# A minibinder against an Oligoflexus phosphoribosyltransferase

The binder covers a surface of the Oligoflexus phosphoribosyltransferase made mostly of loops, with a few helical residues alongside. Aliphatic side chains and tyrosines lie there among acidic residues and histidines. The binder has 89 residues and meets this surface with its third helix and part of its second. All structures here are computed, and every statement about binding comes from a prediction of the interface, not a measurement.

Target sequence: MIFKDRTTAAQQLAVCLGRYNGQNPLIMALPRGAVPMAKIIADELHGELGVILARKISLPGHEEYAIGAVSEGGFVYHNPDVAGYHIPESLFKQALNRQLALIEERRRAYRLDQLKLNPADRIIILIDDGIATGSTVFAAIKSLRAQNPAKLIVAAPVAPPDTARKLEQEVDELIILDQPPHFHAVAQFYENFDEVTDQDVMNALWGSRPPNARSRQPEPVIHPVH

Starting binder sequence: MTAETKRLIAEADALLATLGALKTNSPRKRKVERQVKRFRAELMNLPDDASQFTRDILRLILIALKAHVKRAKKHYLEEQAERREREEQ

Predicted starting complex, target first:
Amino acid sequence: MIFKDRTTAAQQLAVCLGRYNGQNPLIMALPRGAVPMAKIIADELHGELGVILARKISLPGHEEYAIGAVSEGGFVYHNPDVAGYHIPESLFKQALNRQLALIEERRRAYRLDQLKLNPADRIIILIDDGIATGSTVFAAIKSLRAQNPAKLIVAAPVAPPDTARKLEQEVDELIILDQPPHFHAVAQFYENFDEVTDQDVMNALWGSRPPNARSRQPEPVIHPVH
Amino acid sequence: MTAETKRLIAEADALLATLGALKTNSPRKRKVERQVKRFRAELMNLPDDASQFTRDILRLILIALKAHVKRAKKHYLEEQAERREREEQ
Repeated sequence: MIFKDRTTAAQQLAVCLGRYNGQNPLIMALPRGAVPMAKIIADELHGELGVILARKISLPGHEEYAIGAVSEGGFVYHNPDVAGYHIPESLFKQALNRQLALIEERRRAYRLDQLKLNPADRIIILIDDGIATGSTVFAAIKSLRAQNPAKLIVAAPVAPPDTARKLEQEVDELIILDQPPHFHAVAQFYENFDEVTDQDVMNALWGSRPPNARSRQPEPVIHPVH
Repeated sequence: MTAETKRLIAEADALLATLGALKTNSPRKRKVERQVKRFRAELMNLPDDASQFTRDILRLILIALKAHVKRAKKHYLEEQAERREREEQ
């Protein structure tokens, strides 16, 4: 299955998530690509938009080799490819601390503390634009679980079958529109997969209002982007 | 060149031999093959006095590459089984 763009994929996800409409779900995105999608889904379901930050933990000087991923709160997912081997503590700390610093920097840049969102006892729907190995999604799940949500749902347009099976074990509900066996890159499943910029993220978070004023306080006054 | 570096190069050569036995030109095989060749070249240029930190990183890269080659082999075997099923129908 090939999606036209992120907008079309988000609309299809919102249909599959229709039972949550009106239950004030918290739609959490892994930036950057998923944020415009989560905005559409939050508007369709009359929920709230949030962002969860996670980053791969790369070997120093070798960005293509990840030993894990980390999300907000310092929750680590260990890469199973290397999980059975001793990783020197100083190497792990150096790699981890670099990613934690970048998470904090990004949290400030997006002004995420000003959203004042509380995941506790909420229905959380975690959005990604496609899930390859899922390492950042697994890290984000650990971070969100620690905040005691009422329900944790993961939704994405595309993921390989092996990744989907692993994710299903970690969440209350998994929604994947397509599970292709021959998966090389997320972009492969989109006709248009343009870069989502930091400005696009900020416009989604701060450049529009929810359709109905809801539980966020203080609520920002944001003009719709059209 | 240190004895450890020679052992790591032998491991990289074994991985390339495994990939060479997969009679396919798939993008997955080509990508992993490039990764192993790049790793092998890094080892060939590694100074004898390279730090323990650098050597620890290279050992972890080899472990990751072993996993990558294993997956490429698994995908190849699955594709060959699918091909046989279609040809038998």

Each design makes replacements in the best design so far, initially the starting binder.

Design 1. R71L+K74I replaces two positive residues on helix 3: Arg71 forms a salt bridge with target Asp81, and Lys74 with target Asp162. Predicted binding is far weaker, and the starting binder stays. Neither new side chain holds a contact with the target. Exchanging both charges for hydrophobic groups near acidic residues is a plausible cause, though the share of each replacement is unknown.

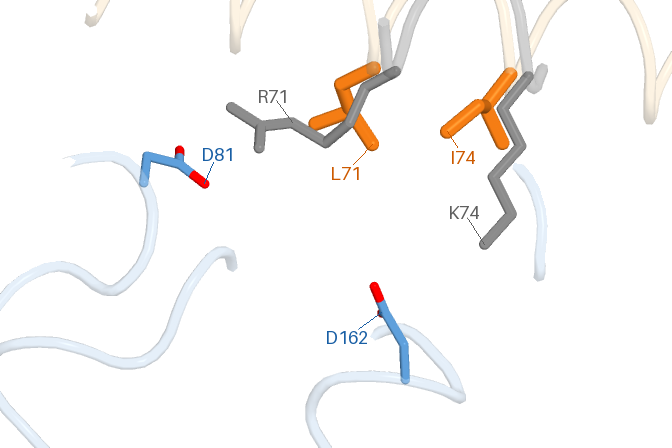
R71L+K74I beside target Asp81 and Asp162, with old side chains in gray, new ones in orange and target residues in blue. These views use one predicted model apiece and draw its polar contacts as dashes; a bond that most other predictions lack is treated as absent in the text.

Design 2. D56N+E82W alters Asp56, which rests against target Pro88, and Glu82, which grazes target His182 from the far end of helix 3. The design ranks far worse and is dropped. Asn56 only brushes Pro88, Trp82 finds no lasting partner, and binder Ile57 loses its packing against target Leu91. Looser packing and an exposed tryptophan may both contribute.

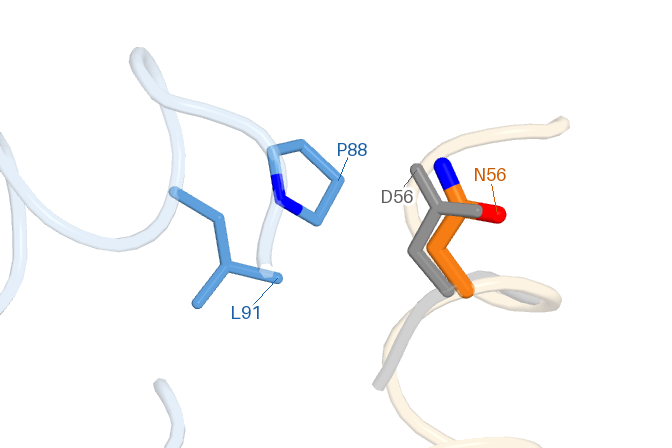
D56N with target Pro88 and Leu91.

Design 3. R28L+E42L changes helix 2, where Arg28 hydrogen-bonds to the backbone of target Phe183 and Glu42 to target His62. The pair is predicted to be very damaging and is not kept. The binder can no longer be placed reliably on the target. Leucine side chains cannot make either hydrogen bond, which may matter, but there are no trustworthy contacts to confirm it.

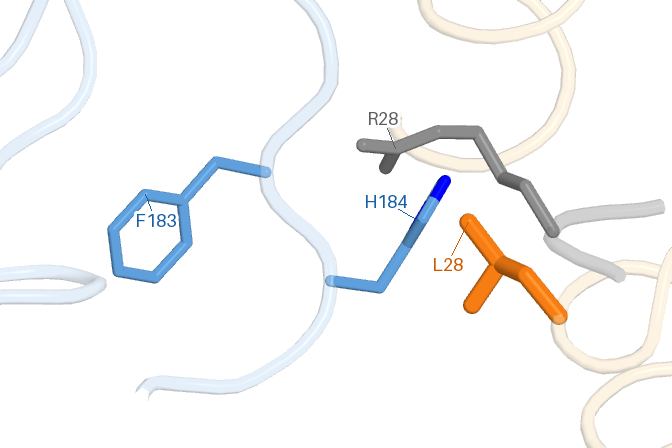
R28L with target Phe183 and His184.

Design 4. Q35F+I63M replaces Gln35 on helix 2, in faint contact with target Tyr65, and Ile63 on helix 3, which lies against target Val82 and Tyr85. It ranks far worse than the starting binder and is discarded. The modelled complex is too uncertain to read. Added bulk at position 35 or the loss of a rigid, branched side chain at 63 could be responsible.

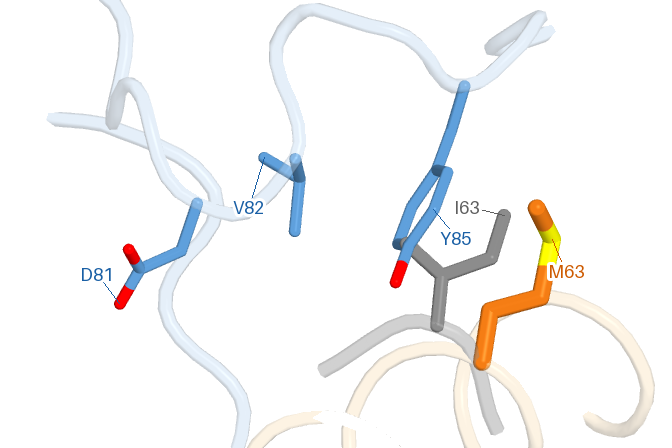
I63M with target Asp81, Val82 and Tyr85.

Design 5. F53M+H75E acts on helix 3, where Phe53 contacts target Pro60, Leu91 and Gln94, and His75 just reaches target Pro181. Predicted binding is stronger, making this the best design so far. Met53 sits against Leu91, and Glu75 lightly touches target His184. The contacts do not explain the gain, although flexible methionine may fit this spot more easily than a rigid ring.

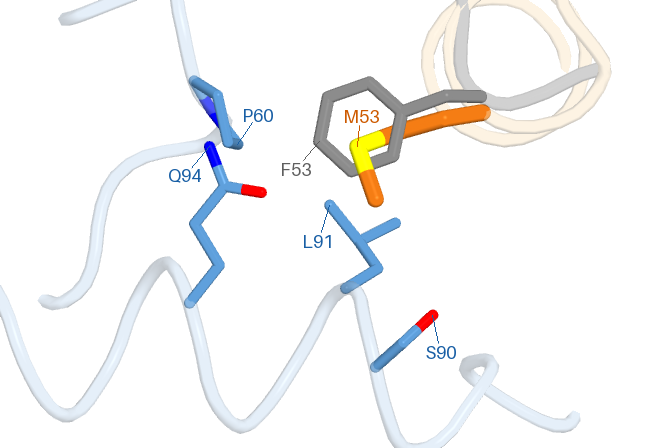
F53M with target Pro60, Ser90, Leu91 and Gln94.

Design 6. A64L+H68R changes the middle of helix 3. Ala64 scarcely reaches target Tyr65 and Val82, while His68 leans on that same tyrosine. The pair is predicted to be advantageous and is carried forward with F53M+H75E. Leu64 now packs against both target residues, and Arg68 keeps the tyrosine contact while hydrogen-bonding to the backbone of target Glu64. Leucine probably fills space that alanine leaves empty, and arginine has the reach for a backbone carbonyl. Either or both could supply the gain.

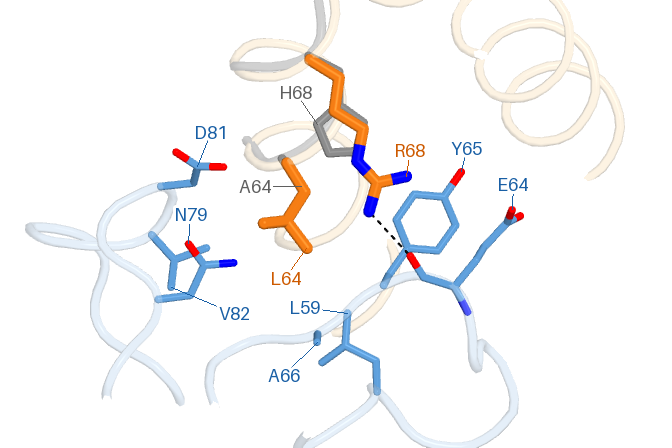
A64L+H68R with target Glu64, Tyr65, Val82 and their neighbors.

Design 7. R38H+E75D replaces Arg38 on helix 2, salt-bridged to target Glu64, and Glu75, which skims target His184. The ranking is about the same, so design 6 remains the best design so far. Neither His38 nor Asp75 keeps a steady contact, which suggests that this salt bridge adds little, as is common for charge pairs open to water.

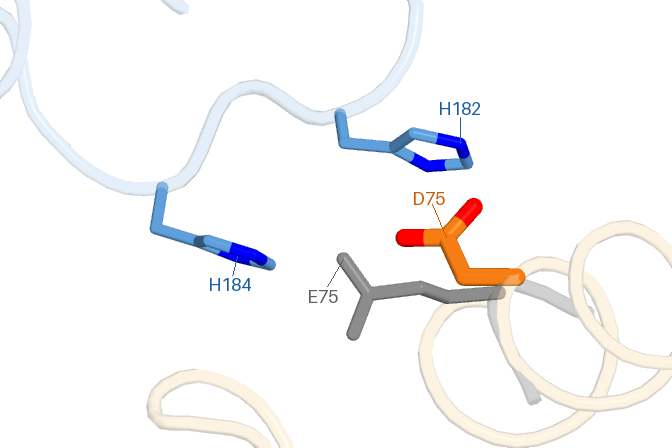
E75D with target His182 and His184.

Design 8. Q35K+I61L changes Gln35, now lightly touching target Glu64 and Tyr65, and Ile61 on helix 3, which is set against target His62 and Tyr65. The design ranks worse and is left behind. Lys35 gains a salt bridge with target Glu64, and Leu61 keeps the partners of isoleucine. Elsewhere, binder Glu42 and Ile57 stop packing against target His62, binder Met53 trades target Gln94 for Ser90, and binder Leu60 picks up target Leu91. The altered branching at 61 may shift the helix at a cost that the new charge pair does not repay.

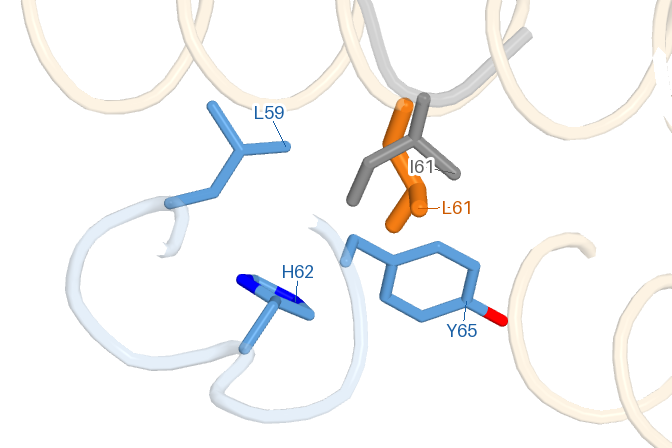
I61L with target Leu59, His62 and Tyr65.

Design 9. E75S+E79D shortens two helix 3 glutamates that have only glancing contact with target His184 and His182, respectively. Predicted binding is essentially unchanged, and the pair is not adopted. Ser75 has no stable partner, Asp79 still grazes His182, and binder Arg28 loses its hydrogen bond to target Phe183. This edge of the interface appears forgiving.

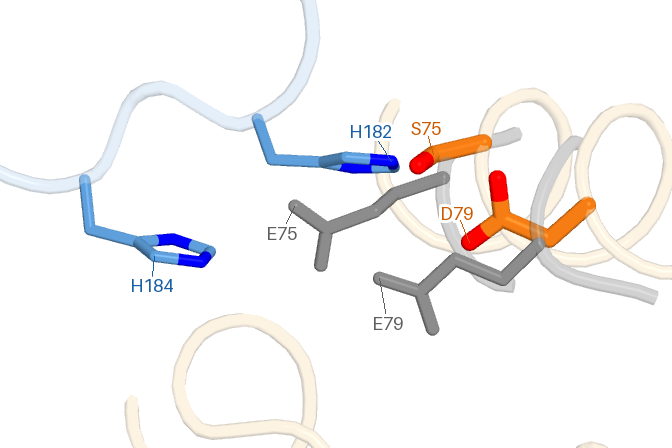
E75S+E79D with target His182 and His184.

Design 10. L64F+E82Q replaces Leu64, seated against target Tyr65 and Val82, and binder Glu82, which in the best design so far hydrogen-bonds to target His182. Predicted binding is weaker, so both old residues stay. Phe64 keeps the contacts of leucine and extends to target Ala66, Ile67 and Asp81, while Gln82 loses the hydrogen bond. The ring may be too large despite touching more of the target, or the lost bond may account for the drop.

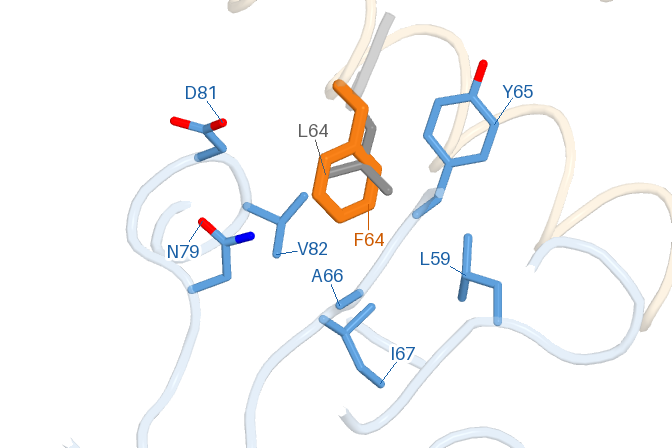
L64F with target Tyr65, Ala66, Ile67, Asp81, Val82 and their neighbors.

Design 11. R59L+L60F changes adjacent residues on helix 3. Arg59 has no regular partner on the target, whereas Leu60 nestles against target Leu59 and Ile87. The pair is predicted to be tolerated, with no gain to carry forward. The new leucine stays clear of the target. Phe60 adds target Val82, Tyr85 and Pro88 to the old contacts, and binder Met53 gains target Ser90. This hydrophobic patch seems to have room for a ring without rewarding it.

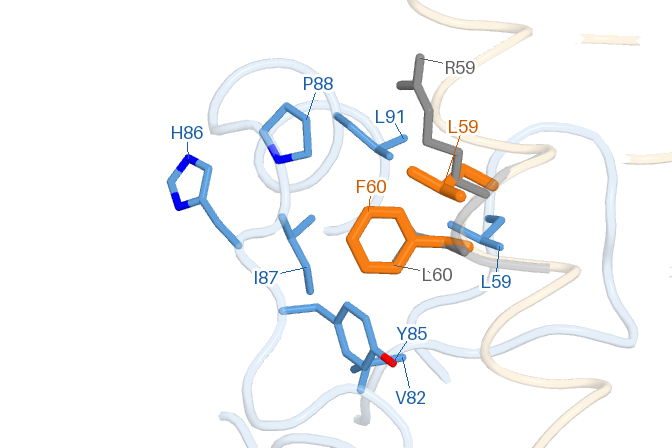
R59L+L60F with target Leu59, Val82, Tyr85, Ile87, Pro88 and their neighbors.

Design 12. L60K+E75R puts positive charges in place of Leu60, against target Leu59 and Ile87, and Glu75, at the fringe of target His184. The result ranks far worse and is dropped. No dependable binding arrangement emerges. Burying lysine among hydrophobic residues is the likelier cause, since position 75 accepts several other side chains, but arginine there is not tested alone.

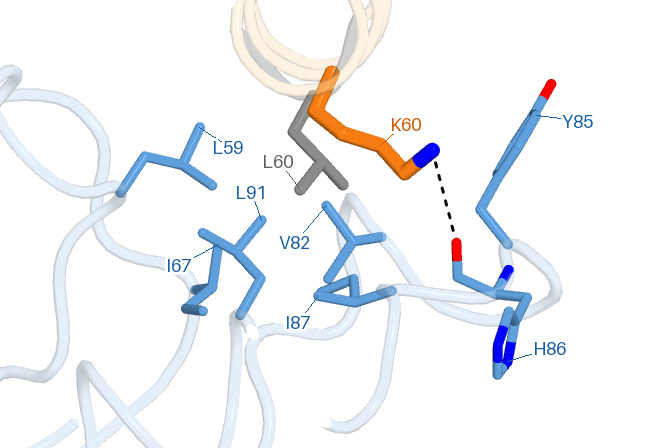
L60K with target Leu59, Ile87, Leu91 and their neighbors.

Design 13. R71Q+E79D replaces Arg71, the salt-bridge partner of target Asp81, and Glu79, which brushes target His182. It ranks about level with design 6, which stays. Gln71 makes no lasting contact, while Asp79 hydrogen-bonds to His182. Either the salt bridge is dispensable or the new bond offsets it, so its loss alone may not explain design 1.

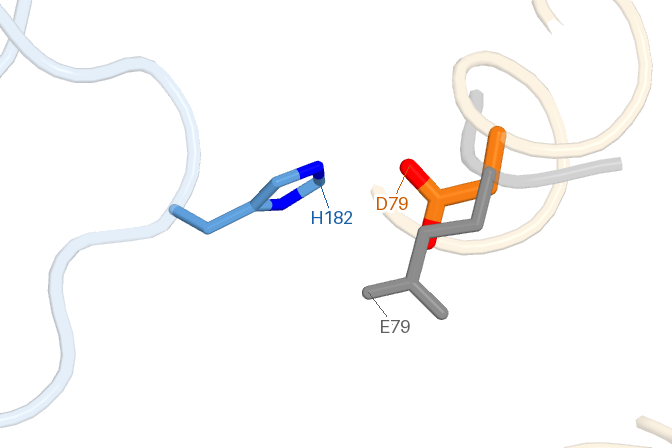
E79D with target His182.

Design 14. A3P+L46V alters Ala3 in helix 1 and Leu46 in a binder loop, neither of which engages the target. Predicted binding holds about steady, and the replacements are not kept. Pro3 and Val46 also stay out of the interface. Proline probably does little harm this close to the start of a helix.

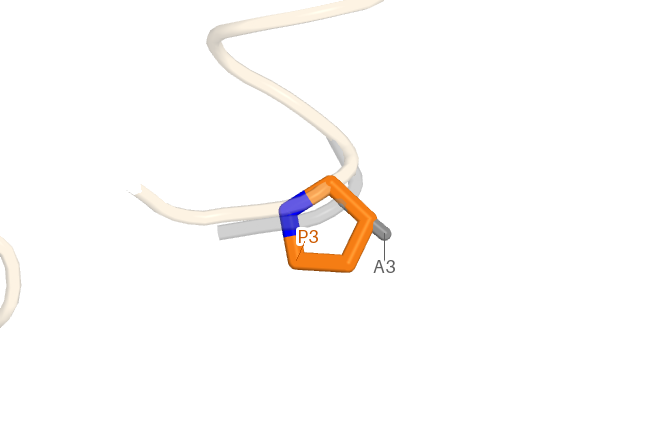
A3P, with no target residue near enough to be drawn.

Design 15. D56Y+L64D replaces Asp56, lying against target Pro88, and Leu64, which contacts target Tyr65 and Val82. The combination is predicted to be severely damaging and is discarded. The binder's position on the target becomes uncertain. Aspartate at 64 would bring a charge into a hydrophobic contact near target Asp81, a likely penalty, and the bulky tyrosine at 56 may add to it.

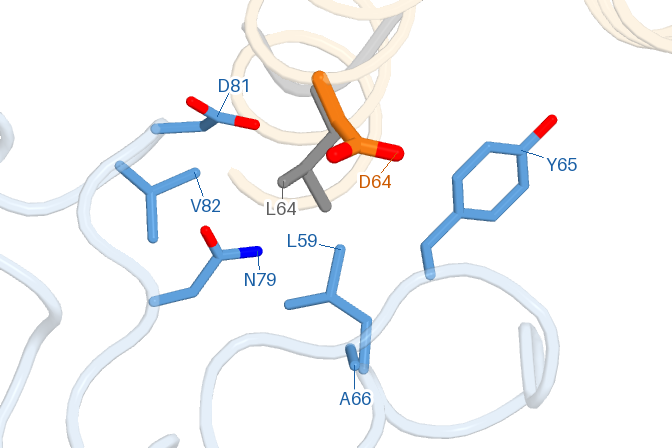
L64D with target Tyr65, Asp81, Val82 and their neighbors.

Design 16. I61Y+I63Y exchanges two helix 3 isoleucines: Ile61 meets target His62 and Tyr65, and Ile63 meets target Val82 and Tyr85. Predicted binding is much weaker, and the isoleucines stay. Both tyrosines keep those partners, and Tyr61 adds target Leu59. Binder Gln35 and Leu60 gain packing against target Tyr65 and Ile67, respectively. However, binder Glu42 and Ile57 lose packing against target His62, and binder Arg28 loses its bond to target Phe183. The larger rings may force the binder to sit differently.

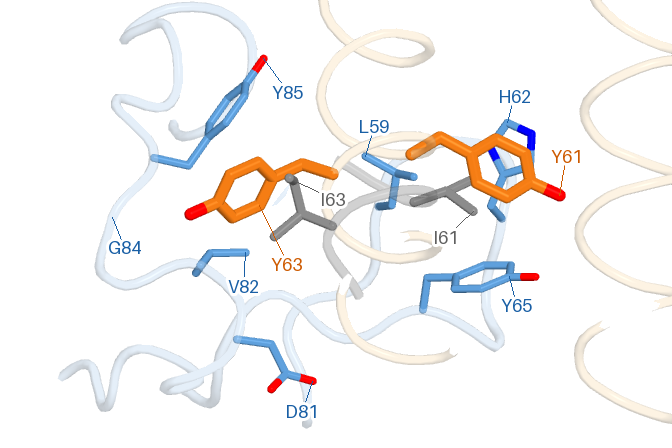
I61Y+I63Y with target Leu59, His62, Tyr65, Val82, Tyr85 and their neighbors.

Design 17. L8Q+F39L replaces Leu8 on helix 1 and Phe39 on helix 2, both without a persistent target contact. The ranking hardly moves, and the pair is not taken up. Neither new residue engages the target, which probably explains the tolerance. Binder Arg59 gains a hydrogen bond to the backbone of target His86, while binder Glu42 loses packing against target His62.

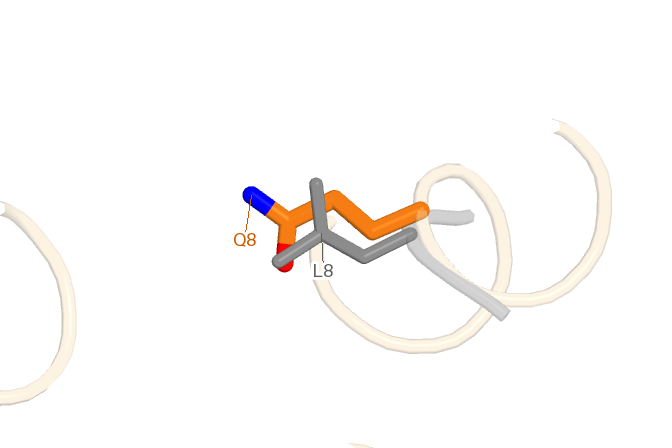
L8Q, with no target residue within drawing distance.

The best design overall is design 6, which carries F53M+A64L+H68R+H75E. It ranks far better than the starting binder, and its interface is predicted with confidence.

Final binder sequence: MTAETKRLIAEADALLATLGALKTNSPRKRKVERQVKRFRAELMNLPDDASQMTRDILRLILILLKARVKRAKKEYLEEQAERREREEQ

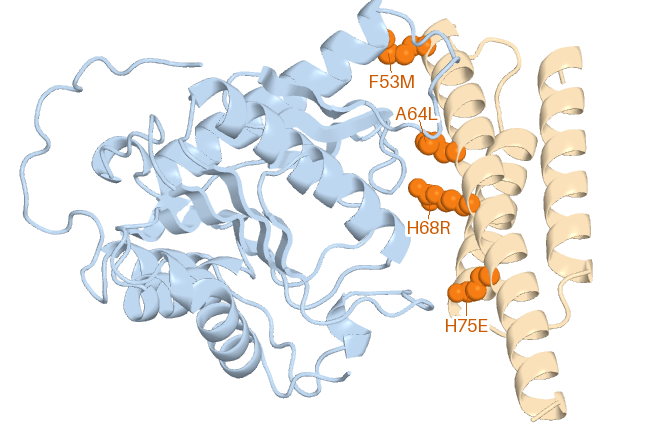
The whole final complex, with the target in pale blue, the binder in pale orange and side chains that differ from the start as orange spheres.

The predictions favor a binder whose helix 3 lays medium-sized hydrophobic side chains along the target's loops. Binder Ile57 and Leu60 cover the patch around target Leu59, while Ile61, Leu64 and Leu65 gather on target Tyr65, and Ile63 meets target Val82 and Tyr85. Methionine at 53, against target Leu91, and arginine at 68, reaching the backbone of target Glu64, each belong to a favored pair. All replacements come in pairs, so preferences at single positions are inferences.

Around this core, the predictions favor keeping binder Arg28, Glu42, Asp56, Lys74 and Glu82, since each is replaced only in designs that rank lower. The salt bridges from binder Arg38 and Arg71 can each be lost with little predicted effect, and positions 75 and 79 accept shorter polar residues. The changes to avoid are charge at binder positions 60 and 64, aromatic rings at 61, 63 and 64, and hydrophobic replacements for pairs of polar contacts. A ring is tolerated at 60, whereas even conservative changes at 61 and 63 appear in designs with weaker predicted binding. On this surface, a matching shape seems to matter more than additional contacts.